User: Which surface of the type 4 pilus major pilin from Serratia marcescens does this nanobody cover?

Target: MMEAFISGFENVSVDACPKFVSQAGASFFKIVVGSREVKNTEANQDLDMATLANACISNDDGYGGRPITVYFYDK

Starting nanobody: QVQLVESGGGLVQAGGSLRLSCAASGADLSLDEMTWFRQAPGKEREFVAAVFLEIGATTYLPSVKGRFTISRDNAKNTVYLQMSSLKPEDTAVYYCGGTKFTRDNPGNIPDYWGQGTQVTVSS

Here is the predicted structure of the unmutated complex.
């Protein structure tokens, strides 16, 4: 099945972001934090904690105050 | 290549409303997200609103939440920004952005930008 069910979360705090994603995202095949894909098992990319930590802090890149968003993809 | 074309800007009195449109076109049109930014004279460009095209999830700059609404068409290649209760501080060039979610995206930066449309709110 190529289509996915997608769950979205906004206003995820910088401090909570890595723990929330790693705990809630274990069963999802793809995860996007901000606009950055941090997990995609279809591309052979397991969740890496260093990549996730970076994505969680680099989500606001100077365009002013955009809330952190996280999307989880399930088959 | 994706092209983004904004329209709907203009001059409006405070308290008024405007509806901006952004049409996406081009080959391989598979954007994940469309976004509005604005830039006022002497200020940095700032995020206004975004919609995740697949599911319709929306995100807003807190100062515009409740006054501005982002929406998308059925084909998911045009987005709108309905602006209500406009204030002089909303005066800016409004830019449409289009984003693909990728491993290398450094965070909320659109891959494609439109030319911008001027919104001027007089008191």
């Amino acid at each position: 099945m190529m289509e996915a069910f997608i769950s979205g979360f906004e206003n995820v705090s910088v401090d909570a972001c890595p723990k929330f994603v790693s705990q809630a995202g274990a069963s999802f095949f793809k995860i996007v934090v901000g606009s950055r894909e941090v997990k995609n098992t279809e591309a052979n990319q397991d969740l890496d904690m260093a990549t996730l930590a970076n994505a969680c802090i680099s989500n606001d890149d100077g365009y002013g105050g955009r809330p952190i968003t996280v999307y989880f993809y399930d088959k | 290549q994706v092209q983004l074309v904004e329209s709907g800007g203009g001059l409006v009195q405070a308290g008024g409303s405007l509806r901006l449109s952004c049409a996406a076109s081009g080959a391989d049109l598979s954007l994940d997200e469309m976004t509005w930014f604005r830039q006022a004279p002497g200020k940095e460009r700032e995020f206004v609103a975004a919609v995740f095209l697949e599911i319709g999830a929306t995100t807003y700059l807190p100062s515009v939440k409740g006054r501005f609404t982002i929406s998308r068409d059925n084909a998911k290649n045009t987005v709108y920004l309905q602006m209500s209760s406009l204030k002089p501080e909303d005066t800016a060039v409004y830019y449409c952005g289009g984003t693909k979610f990728t491993r290398d995206n450094p965070g909320n930066i659109p891959d494609y930008w439109g030319q911008g449309t001027q919104v001027t709110v007089s008191s």

Expert: It covers a patch of strands and adjoining loops. With both chains numbered sequentially, CDR2 lies over the target's Ile6 and Tyr71, CDR3 follows its Ser35 to Glu37, and the framework meets its Tyr63. All structures and binding changes here are computed, with no measurement to confirm them.

User: What does Phe52His/Phe101Tyr do to predicted binding?

Expert: It strengthens it. In CDR2, His52 gives up the target's Ile6 but stays against its Tyr71 and adds a hydrogen bond to its Tyr73, which phenylalanine cannot make. In CDR3, Tyr101 keeps the target's Val32 and Ser35 but leaves Tyr71. Neither substitution can be credited alone, and both enter the working design.

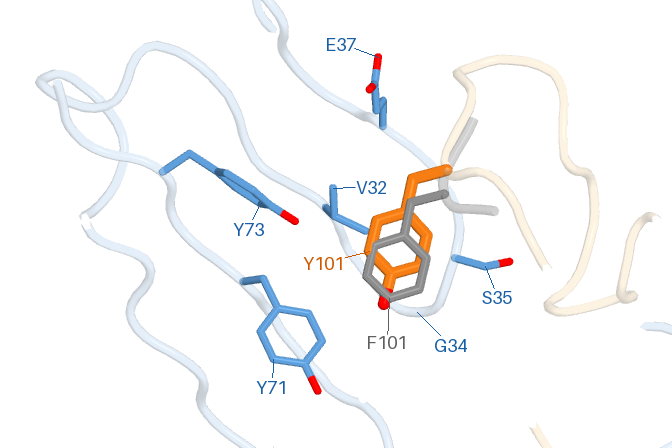
Phe101Tyr, with the old side chain gray, the new one orange, and target residues including Val32, Ser35 and Tyr71 blue. Throughout, dashed lines are the polar contacts of just the one model drawn; the text counts only contacts that most of the models share.

User: Explain what His52Asn/Arg103Glu does in the model.

Expert: It impairs predicted binding. Asn52 loses the hydrogen bond to the target's Tyr73. In CDR3, Glu103 trades arginine's bonds to the target's Val38 and Asp46 backbone for a backbone bond to Arg36. An acid may also sit poorly near the target's Glu37 and Asp46.

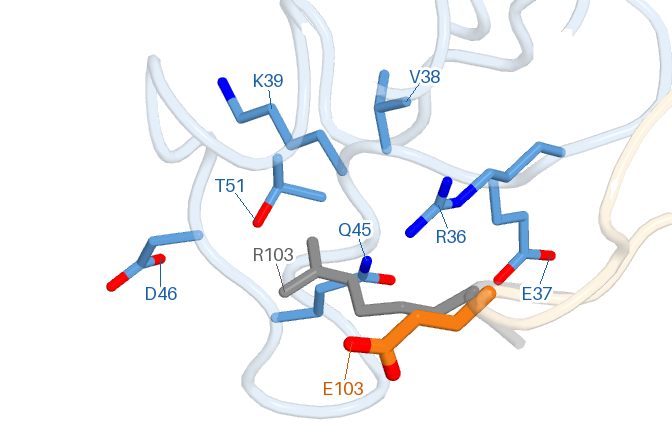
Arg103Glu beside target Arg36, Val38, Gln45 and Asp46.

User: Judge His52Asp/Tyr101Lys: does predicted binding drop?

Expert: Yes, sharply, and no reliable binding arrangement emerges. Charged groups replace rings that lay against the target's Tyr71 and Val32, plausibly a poor match for those greasy surfaces.

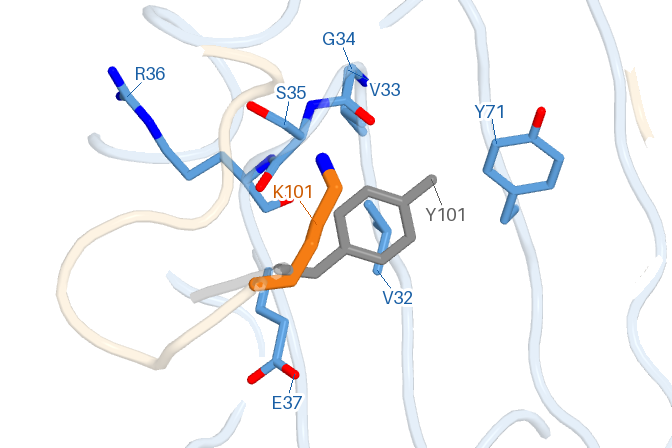
Tyr101Lys laid onto the earlier design's pose, near target Val32, Ser35 and Tyr71.

User: Is Arg103Phe predicted to bind worse than the working design?

Expert: No, it is about equivalent. The ring spreads over the target's Glu37, Val38, Lys39, Gln45 and Thr51, while arginine's bonds to Val38 and Asp46 disappear. Added packing seems to balance lost hydrogen bonding, and the working design keeps Arg103.

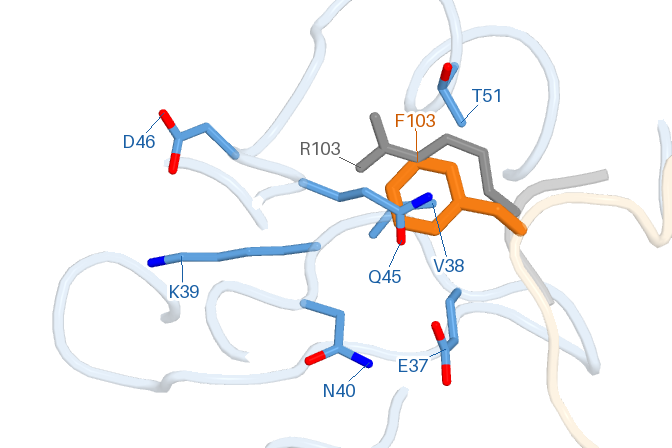
Arg103Phe among target Glu37, Val38, Lys39 and Gln45.

User: What does His52Tyr/Thr102Tyr do?

Expert: It greatly weakens predicted binding, leaving no trustworthy pose. His52 bonded to the target's Tyr73, and the backbone of CDR3's Thr102 paired with that of the target's Glu37. Either bulkier replacement might disrupt the fit.

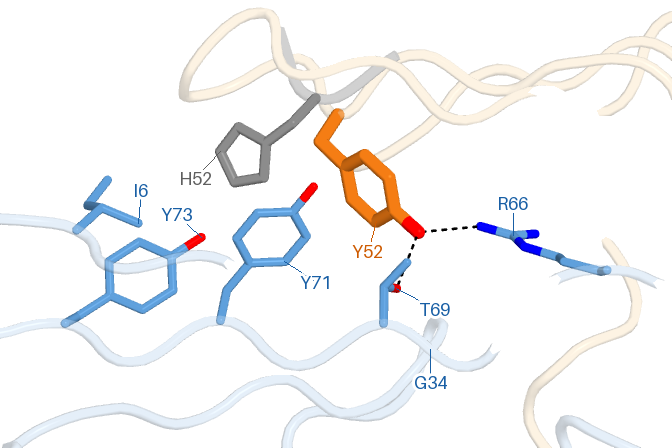
His52Tyr near target Ile6, Tyr71 and Tyr73.

User: Explain the effect of His52Asn/Arg103Tyr.

Expert: It severely impairs modelled binding. Asn52 again lacks the bond to the target's Tyr73. Tyr103 rests against the target's Glu37, Val38, Gln45 and Thr51 without arginine's hydrogen bonds. Phenylalanine is tolerated there, so Asn52 or the added hydroxyl may be responsible.

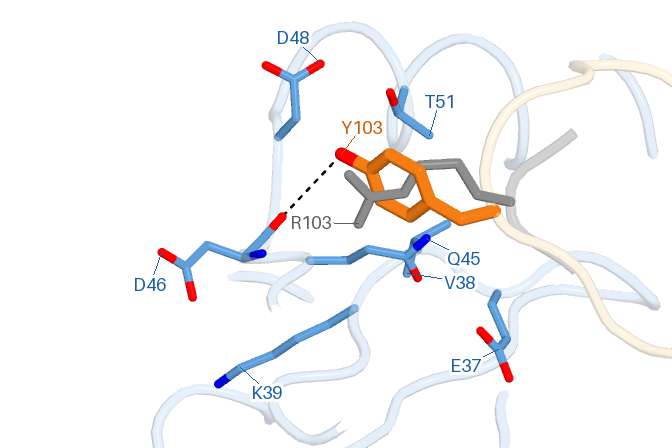
Arg103Tyr beside target Glu37, Val38, Gln45 and Thr51.

User: Judge Ala57Leu/Ile109Arg: does predicted binding fall?

Expert: No, it holds roughly steady. In CDR2, Leu57 keeps alanine's contact with the target's Tyr71 and reaches its Gly8. In CDR3, Ile109 rested against the target's Tyr63, whereas arginine only grazes that loop. The binder's Lys65 also loses its salt bridge to the target's Glu10. The pair is not adopted.

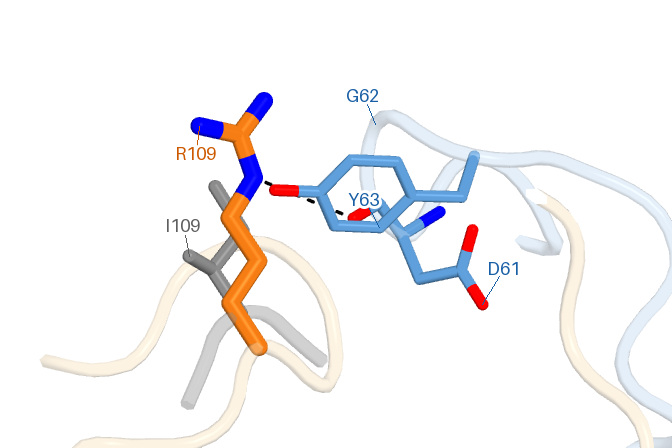
Ile109Arg next to target Asp61, Gly62 and Tyr63.

User: Is Tyr101Leu expected to bind worse than the working design?

Expert: Yes, far worse, and the model cannot place it with confidence. This is the only substitution, so hydrophobicity alone appears insufficient here. The surface at the target's Val32 and Ser35 probably needs a flat ring.

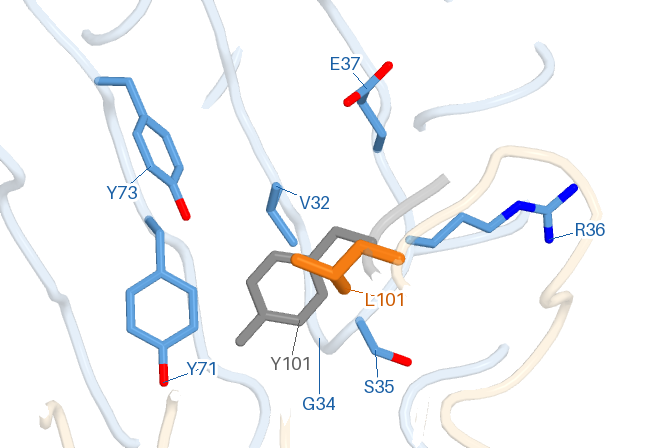
Tyr101Leu near target Val32, Ser35 and Tyr71.

User: What does Ala57Leu do by itself?

Expert: It strengthens predicted binding and joins the working design. Alanine met only the target's Tyr71, while leucine extends to Gly8 and Glu10, apparently filling space over that strand. The binder's Tyr101 also regains the target's Tyr71. By inference, Ile109Arg offsets this benefit in the paired candidate.

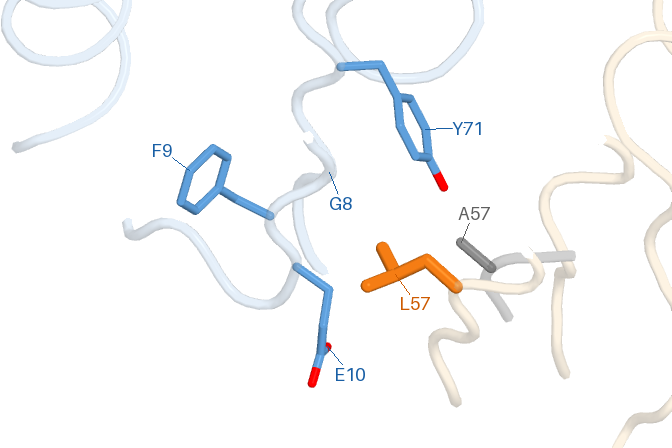
Ala57Leu against target Gly8, Glu10 and Tyr71.

User: Explain what Leu57Arg/Pro110Lys does.

Expert: It heavily impairs predicted binding. Arg57 bonds to the target's Gly8 backbone and meets Phe9, but leaves Glu10. In CDR3, Lys110 reaches the target's Tyr63, where proline had no lasting contact. The binder's Asn105 and Asn108 lose their bonds to the target's Ser35, perhaps because proline was holding CDR3 in shape.

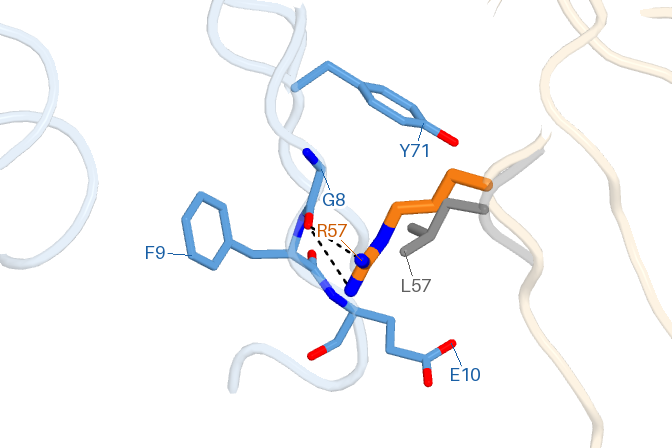
Leu57Arg near target Gly8, Phe9, Glu10 and Tyr71.

User: Judge Ile55Val/Leu57Val: does computed binding drop?

Expert: Yes, it drops. In CDR2, Val55 keeps the target's Ile6 but loses Tyr71, and Val57 keeps Tyr71 but loses Gly8 and Glu10. The shorter side chains seem to lack the reach to cover these strands.

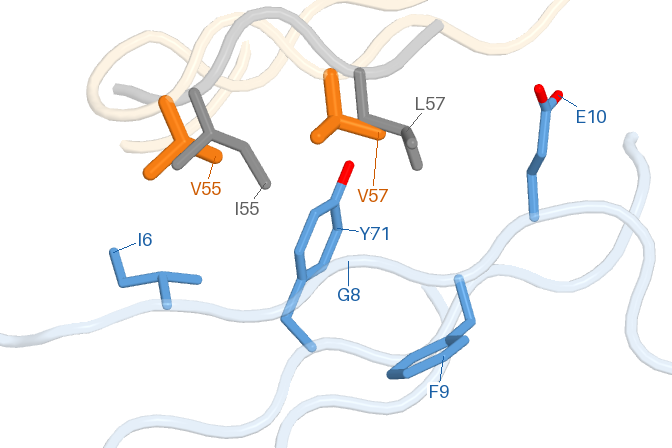
Leu57Val and Ile55Val near target Ile6, Gly8, Glu10 and Tyr71.

User: Is Asn108Phe a worse predicted binder than the working design?

Expert: Yes, it is worse. This CDR3 asparagine hydrogen-bonded to the target's Ser35, Asp61 and Arg36 backbone. Phenylalanine instead leans on the target's Gly34, Asn59 and Arg66, and the salt bridge to its Glu10 also goes. Packing apparently cannot replace those polar links.

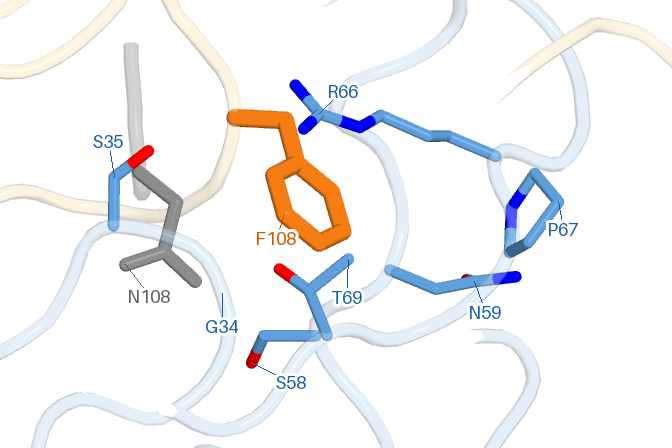
Asn108Phe among target Gly34, Ser35, Asn59 and Arg66.

User: What does Ala50Ser/Pro110Arg do?

Expert: It weakens predicted binding greatly, which their own contacts do not explain. CDR2's position 50 still just brushes the target's Arg66, and 110 still has no stable partner. Elsewhere, links to the target's Glu10 and Ser35 are lost, so an indirect change in loop shape is possible.

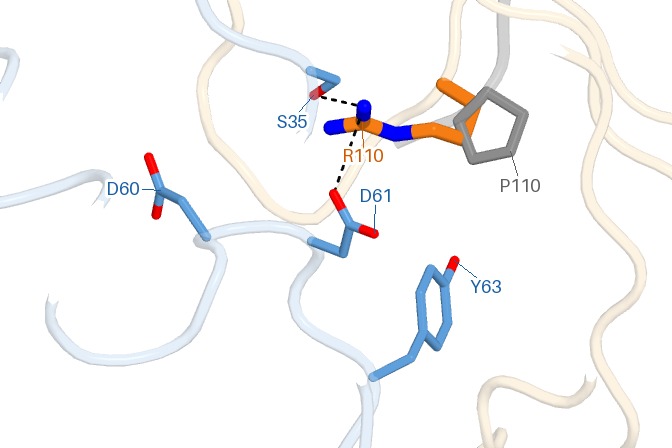
Pro110Arg with target Ser35, Asp60, Asp61 and Tyr63.

User: Explain the effect of Arg103Phe/Asn105Arg.

Expert: It enhances predicted binding, and both are carried forward. Phe103 exchanges hydrogen bonds for packing against the target's Glu37 and Val38, keeping Gln45. In CDR3, Arg105 preserves asparagine's bond to the target's Ser35 and also lies along Ser35 and Arg36. Arg103Phe alone is neutral in an earlier background, which suggests Arg105 or the combination matters.

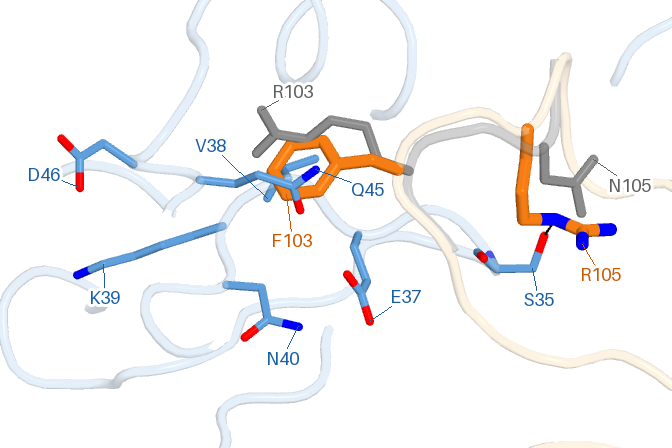
Arg103Phe and Asn105Arg near target Ser35, Glu37, Val38 and Gln45.

User: Judge Thr58Val: does predicted binding decline?

Expert: Yes, it declines. Either residue at this CDR2 position only skims the target's Glu10. However, the binder's Thr59 loses its hydrogen bond to Glu10, and Leu57 leaves the target's Phe9 and Glu10. Threonine's hydroxyl may help position these neighbors.

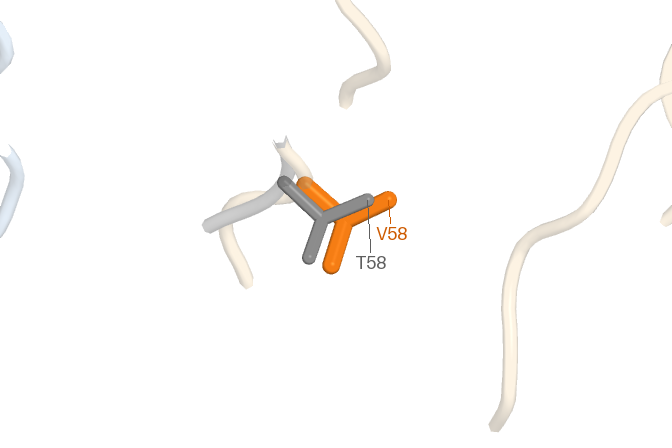
Thr58Val, with no target residue close enough to be drawn.

User: Is Tyr101Phe/Phe103Ser expected to bind worse than the working design?

Expert: Yes, it is worse. Phe101 retains tyrosine's contacts with the target's Val32, Ser35 and Tyr71, but Ser103 loses Val38 and Gln45, keeping only Glu37. The binder's Arg105 also lets go of the target's Ser35. The smaller residue at 103 is the likelier cause, though it is not isolated.

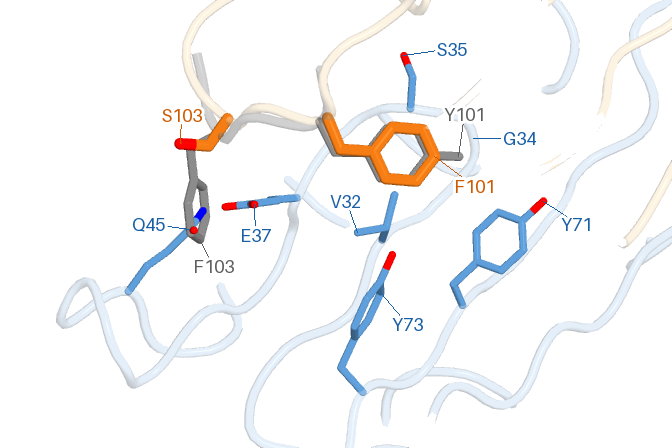
Tyr101Phe and Phe103Ser near target Val32, Ser35, Glu37, Gln45 and Tyr71.

User: Which candidate is best overall?

Expert: The one carrying Phe52His/Ala57Leu/Phe101Tyr/Arg103Phe/Asn105Arg. It is predicted to bind far better than the starting nanobody, with a confidently modelled interface.

Final nanobody: QVQLVESGGGLVQAGGSLRLSCAASGADLSLDEMTWFRQAPGKEREFVAAVHLEIGLTTYLPSVKGRFTISRDNAKNTVYLQMSSLKPEDTAVYYCGGTKYTFDRPGNIPDYWGQGTQVTVSS

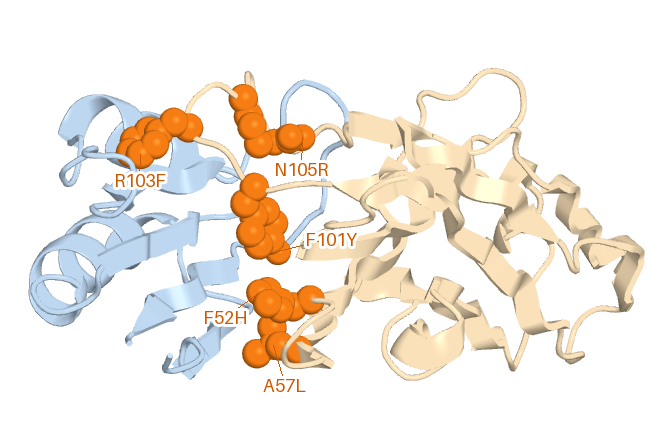
The whole final complex, with the target pale blue, the binder pale orange, and side chains that differ from the start as orange spheres.

User: What does this target want from a binder?

Expert: In CDR2, the predictions favor hydrophobic side chains long enough to cover the target's strands from Ile6 and Gly8 to Tyr71, as Ile55 and Leu57 do. They also favor His52 bonding to the target's Tyr73, and Thr58 next to Thr59, which joins the binder's Lys65 in holding the target's Glu10.

In CDR3, they favor an aromatic ring at 101 over the target's Val32, a large residue such as Phe103 beside its Val38 and Gln45, and hydrogen bonds from Arg105 and Asn108 to its Ser35. The best design also keeps Thr102's backbone pairing with the target's Glu37, Glu33's salt bridge to its Arg66, and Phe37, Arg45, Ile109 and Trp113 around its Tyr63.

The clearest substitutions to avoid in the binder are leucine at 101, phenylalanine at 108 and valine at 58. Replacing His52 or Pro110, or shrinking 55, 57 or 103, also looks unfavorable, though that evidence comes from paired substitutions.